Designing a nanobody against the aspartate carbamoyltransferase regulatory chain

Target, from Methanothermobacter thermautotrophicus: MDMKKPFELRVKPIKNGTVIDHITANRSLNVLNILGLPDGRSKVTVAMNMDSSQLGSKDIVKIENRELKPSEVDQIALIAPRATINIVRDYKIVEKAKVRLMDEVRGILRCPNPNCITNSDEGVENRFYVISEEPVLLRCYYCERLIEADEIESQF

Starting nanobody: QLQLVESGGGLVQAGGSLRLSCTASGSGYPMGWFRQGPGKEREFVAVIDPSGRSTYYVDSVKGRFTISRDNAKNTLYLQMNSLKSEDTAVYYCAALNEGTELYEYWGKGTRVTVSS

Backbone model:
Amino acid sequence: MDMKKPFELRVKPIKNGTVIDHITANRSLNVLNILGLPDGRSKVTVAMNMDSSQLGSKDIVKIENRELKPSEVDQIALIAPRATINIVRDYKIVEKAKVRLMDEVRGILRCPNPNCITNSDEGVENRFYVISEEPVLLRCYYCERLIEADEIESQF
Amino acid sequence: QLQLVESGGGLVQAGGSLRLSCTASGSGYPMGWFRQGPGKEREFVAVIDPSGRSTYYVDSVKGRFTISRDNAKNTLYLQMNSLKSEDTAVYYCAALNEGTELYEYWGKGTRVTVSS
């Protein structure tokens, strides 16, 4: 801890909510977009380019009074594959979990091929195989289009 | 990995005093006290920085409670004076991870009962 004067411990600890740690550096804004933040009423704290023993550098997002939906966690995993989700209740971490991508992802990302059946009026849900997590690389189940990290990030 | 063990809880009459202790297995953490009263949510009580120089208290205990630490003994203290029935709770020692600003390490608590 830095020993600065005047130092004030005005830390109001997060009582309930979520802290997303180990976000890939400079990807916290994409994470906020996934979560629909800022929304004008949620208390959100972002720290960017923090030192990380695991990653070299990282971003951290703190959200008061919100827990994440499974679909949001899956989308975060596409942007920040090493992220750690901390769920906080009554000041205590009640769940700490690393995000993970399954072998397939569905319904969370559009295929960039405009001719894909999933982009037509047929109502076919998008579906992708996960080829690689770092760097993220997906293949569309239907048209076999490869989707790279920058194309994924642009959707969020 | 940090282990925290509270002691010093007990039964005390209103207006009395009690001193809680928390022994830590390591050093260098900002540390705090929390409490949870019967049927209530856990609430923050006080925090002290690693050096022992800076403190912060919830308004309801200011002037009555004093947080301190002895870094040579890796021990955190809470001196509780002018106790009220509202102070009845299980008191928890906790240590802060500065990177996440989360209390990641907790003791199992020590019970304080203030009788009227």

The site on the target combines hydrophobic residues, including F7, V11, P13, V19, Y91 and I93, with charged ones such as K15, D21, K62 and K96. Numbering is sequential along each chain and follows no antibody scheme. All structures and binding effects here are computed, not measured. Each design edits the running best, initially the starting nanobody.

Design 1. The edits are R to I at position 53, E to F at 98 and T to D at 100. Of the old residues, only T100 makes steady contact, touching target D21 and hydrogen bonding through its backbone to target K62. The change hurts predicted binding. The pose shifts, and D100 pairs with target K96 but sits near target D21. Repulsion between the acids may contribute, though no edit is isolated.

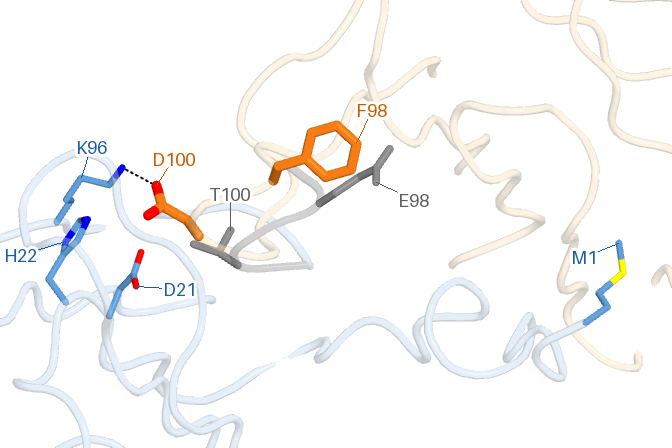
T to D at position 100 and E to F at 98, with old side chains gray, new ones orange and target residues, including D21 and K96, blue. Only one of the repeated predictions is pictured each time, with dashes for its possible hydrogen bonds; the description keeps to bonds found in a majority of the models.

Design 2. The edit is S to I at position 51, where serine has no regular partner. The predicted effect on binding is neutral. I51 only grazes target M3, probably burying too little surface to matter.

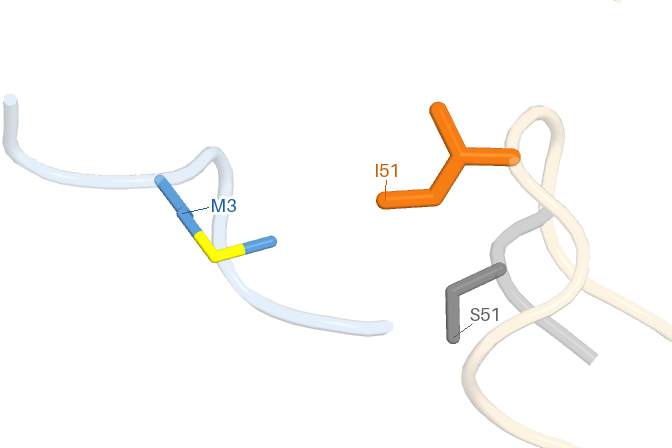
S to I at position 51, with target M3.

Design 3. Next is R to I at position 53 alone, replacing an arginine without lasting contacts. The computed verdict is neutral. I53 finds no partner either, suggesting that design 1 suffers from its other edits. The starting nanobody remains the running best.

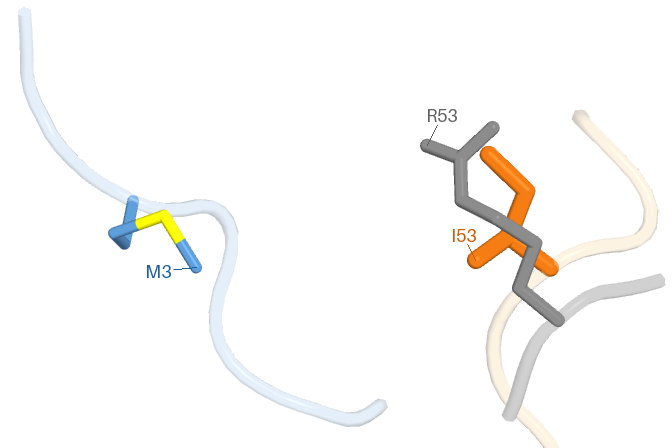
R to I at position 53, with target M3.

Design 4. The edit is E to W at position 101, where glutamate forms a salt bridge with target K62. It renders the binder slightly stickier in the prediction and is carried forward. In a shifted pose, W101 lies against target R10, T45, A47, I60 and K62. The broad ring plausibly buries enough surface to offset the lost charge pair.

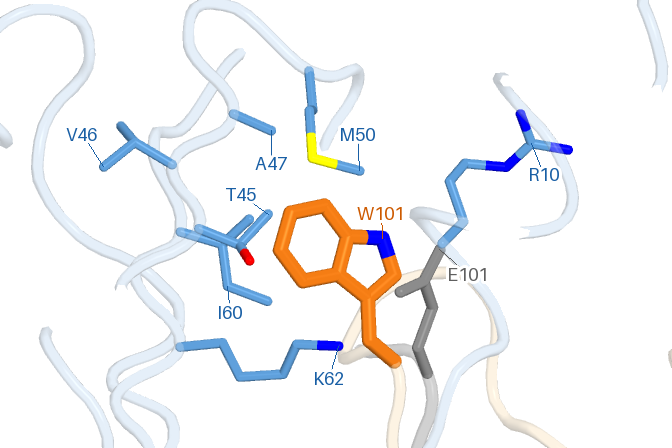
E to W at position 101, with target R10, T45, A47, I60 and K62.

Design 5. The edits are S to E at position 54, T to S at 100 and W to E at 101. S54 touches target F7, T100 now skims target V19, D21 and I60, and W101 covers the patch just described. The running best is predicted to be slightly outperformed, so all three edits are kept. E54 still meets F7, S100 makes only light contact, and E101 forms salt bridges with target K5 and K62. These may help, but the credit cannot be divided.

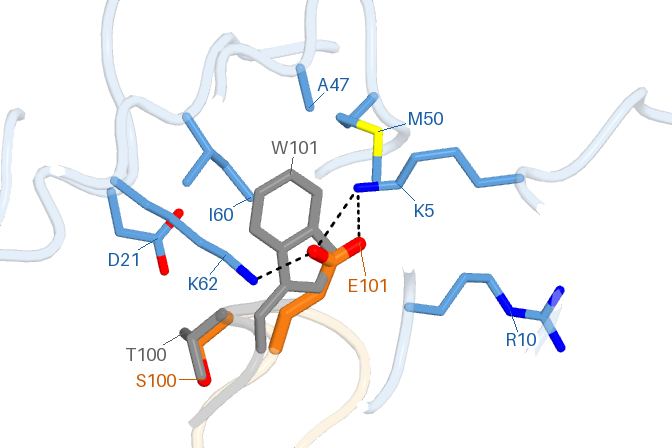
W to E at position 101 and T to S at 100, with target K5, D21 and K62.

Design 6. The edit is Y to W at position 103, where tyrosine rests on target P13 and hydrogen bonds to the backbone of target V11. The predicted binding outcome is a loss. W103 keeps both interactions, so the contacts leave this unexplained.

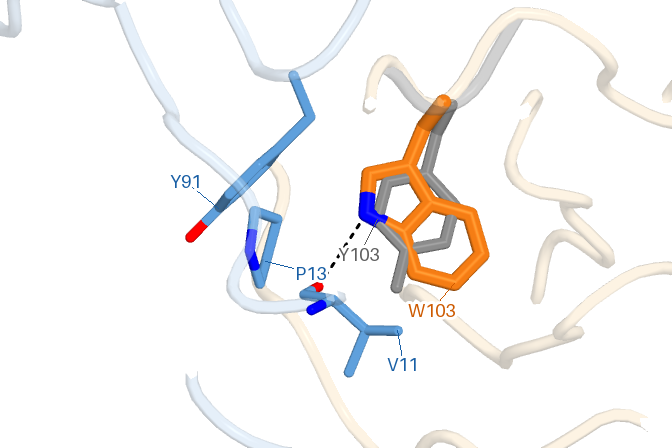
Y to W at position 103, with target V11, P13 and Y91.

Design 7. The edit is S to I at position 100, where serine brushes target V19, D21, K58 and K62. The change helps predicted binding and joins the running best. I100 settles against V19 and D21, while binder L102 gains contact with target I14 and V88. A branched hydrophobic side chain probably fills this space better than small, polar serine.

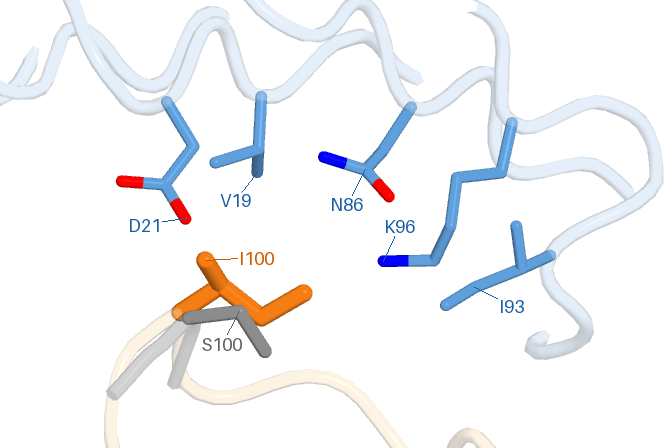
S to I at position 100, with target V19 and D21.

Design 8. The edit is V to Q at position 47, where valine contacts target F7 and V11. The effect on modelled binding is a reduction. Q47 scarcely reaches target L9 and V11, and its polar amide is likely a poor match for this greasy patch.

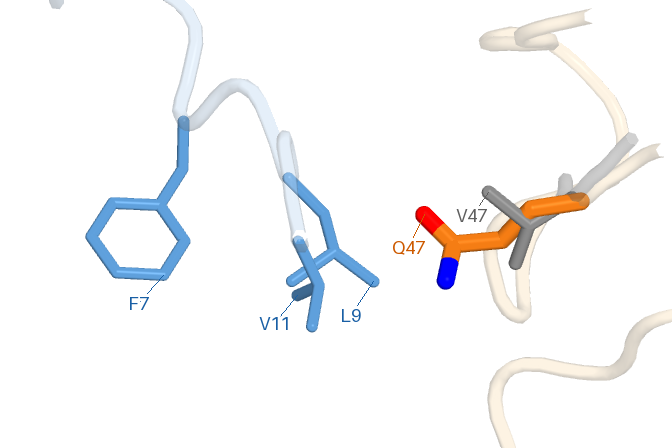
V to Q at position 47, with target F7, L9 and V11.

Design 9. The edits are M to L at position 31, E to S at 54 and I to T at 100. M31 has no consistent contact, E54 touches target F7, and I100 touches target V19 and D21. The computed verdict is a loss. L31 stays unengaged and S54 keeps F7, but T100 retains only D21. Losing V19 is a plausible cause, though the other edits may share responsibility.

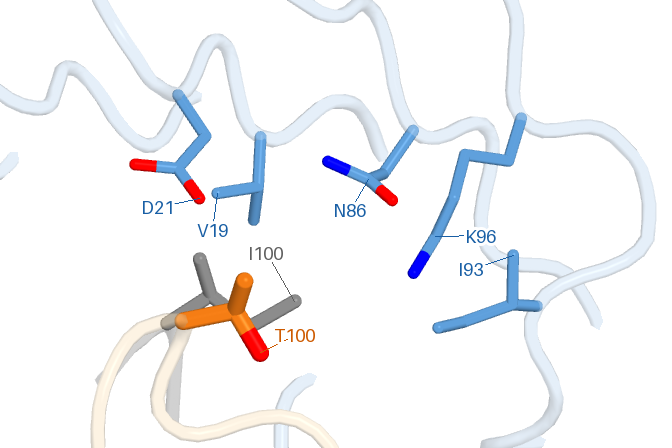
I to T at position 100, with target V19 and D21.

Design 10. The edits are I to W at position 48, E to L at 54 and L to W at 102. I48 grazes target F7, E54 rests on it, and L102 nestles among target I14, V19, N86, V88 and I93. Together the edits leave the binder far less sticky in the prediction. No reliable pose emerges, so the new contacts are unknown. Tryptophan may overfill the space around position 102, but either other edit could also be disruptive.

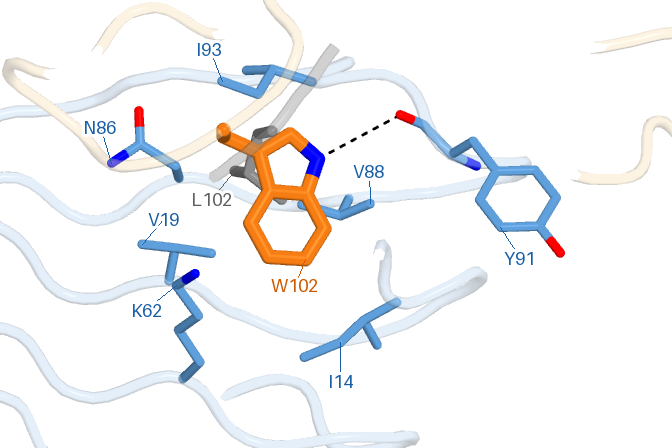
L to W at position 102, with target I14, V19, N86, V88 and I93.

Design 11. The edit is E to G at position 101, where glutamate pairs with target K5 and K62 and touches target R10. The running best is roughly matched in predicted binding and stays in place. G101 merely brushes target K12 and K62. Binder E54 and E98 gain salt bridges with R10, which may compensate.

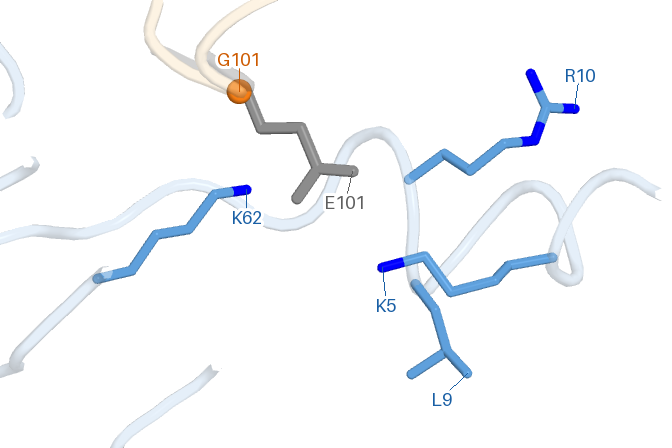
E to G at position 101, with target K5, R10 and K62.

Design 12. The edits are L to Y at position 96, I to P at 100 and E to G at 101. L96 touches target V11, I100 meets target V19 and D21, and E101 pairs with target K5 and K62. The predicted binding outcome is a large loss. The pose shifts: Y96 meets target F7 and E8, P100 moves to target E8, V11 and I60, and G101 makes little contact. Since G101 alone is tolerated, rigid proline or bulky tyrosine is the likelier cause.

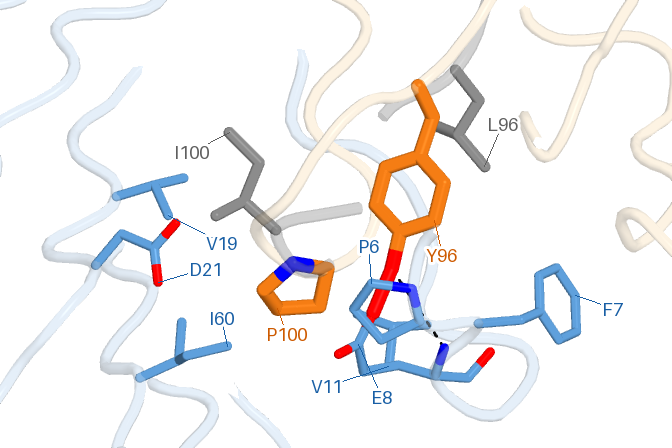
I to P at position 100 and L to Y at 96, with target F7, E8, V11 and I60.

Design 13. The edit is T to W at position 55, where threonine lightly touches target F7. The change is neutral for predicted binding and is not kept. W55 makes the same glancing contact, so its extra bulk apparently goes unused.

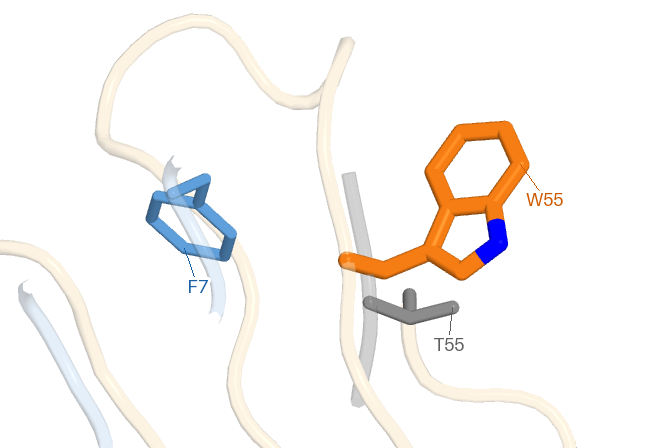
T to W at position 55, with target F7.

Design 14. The edit is I to W at position 100, where isoleucine sits against target V19 and D21. The effect on computed binding is a large reduction. W100 lies instead on target F7, R10 and V11, and binder E101 loses its salt bridges. The ring is probably too large for the space isoleucine occupies.

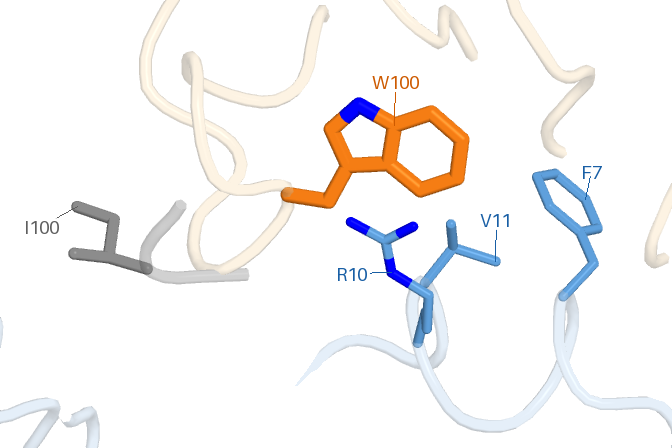
I to W at position 100, with the old binder laid onto the new pose beside target F7, R10 and V11.

Design 15. The edits are G to K at position 28, E to F at 54 and E to G at 101. G28 has no stable contact, E54 touches target F7, and E101 pairs with target K5 and K62. The predicted verdict is a loss. K28 finds no partner, F54 contacts target M3 and F7, and G101 skims K62. Removing two acids while adding a lysine may suit this lysine-rich site poorly, though no single edit can be blamed.

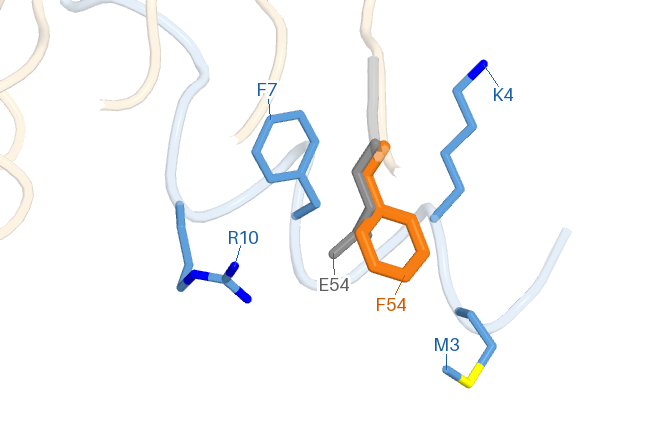
E to F at position 54, with target M3, K4, F7 and R10.

The overall best is design 7, predicted to bind far better than the start, with a confidently modelled interface. Its net edits are S to E at position 54 and T to I at position 100.

Final nanobody: QLQLVESGGGLVQAGGSLRLSCTASGSGYPMGWFRQGPGKEREFVAVIDPSGRETYYVDSVKGRFTISRDNAKNTLYLQMNSLKSEDTAVYYCAALNEGIELYEYWGKGTRVTVSS

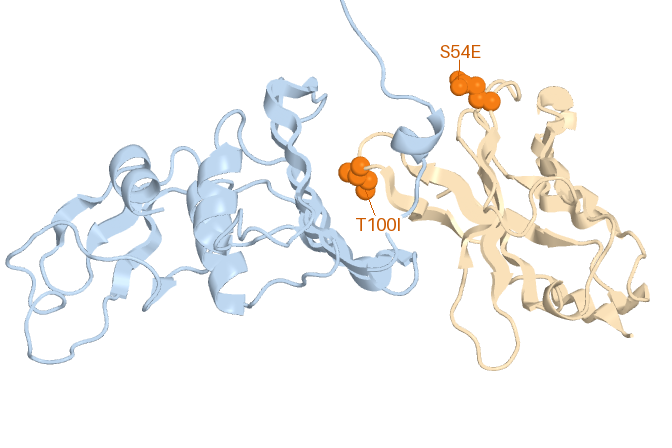
The final complex, with the target pale blue, the binder pale orange and side chains that differ from the start as orange spheres.

The predictions favor medium-sized hydrophobic side chains at the heart of the interface: binder I100 against target V19 and D21, L102 among target I14, V19, V88 and I93, and V47 on target F7 and V11. At binder position 103 they prefer tyrosine to tryptophan. Binder F34 and W106 add aromatic contacts with target Y91, and binder E41 and E104 pair with target K15 and K96, though these positions go untested. Binder position 101 is permissive, and added hydrophobicity at 51, 53 or 55 brings no clear benefit. The predictions argue against glutamine at 47 and tryptophan at 100 and, less certainly because other edits accompany them, against aspartate or proline at 100 and tryptophan at 102.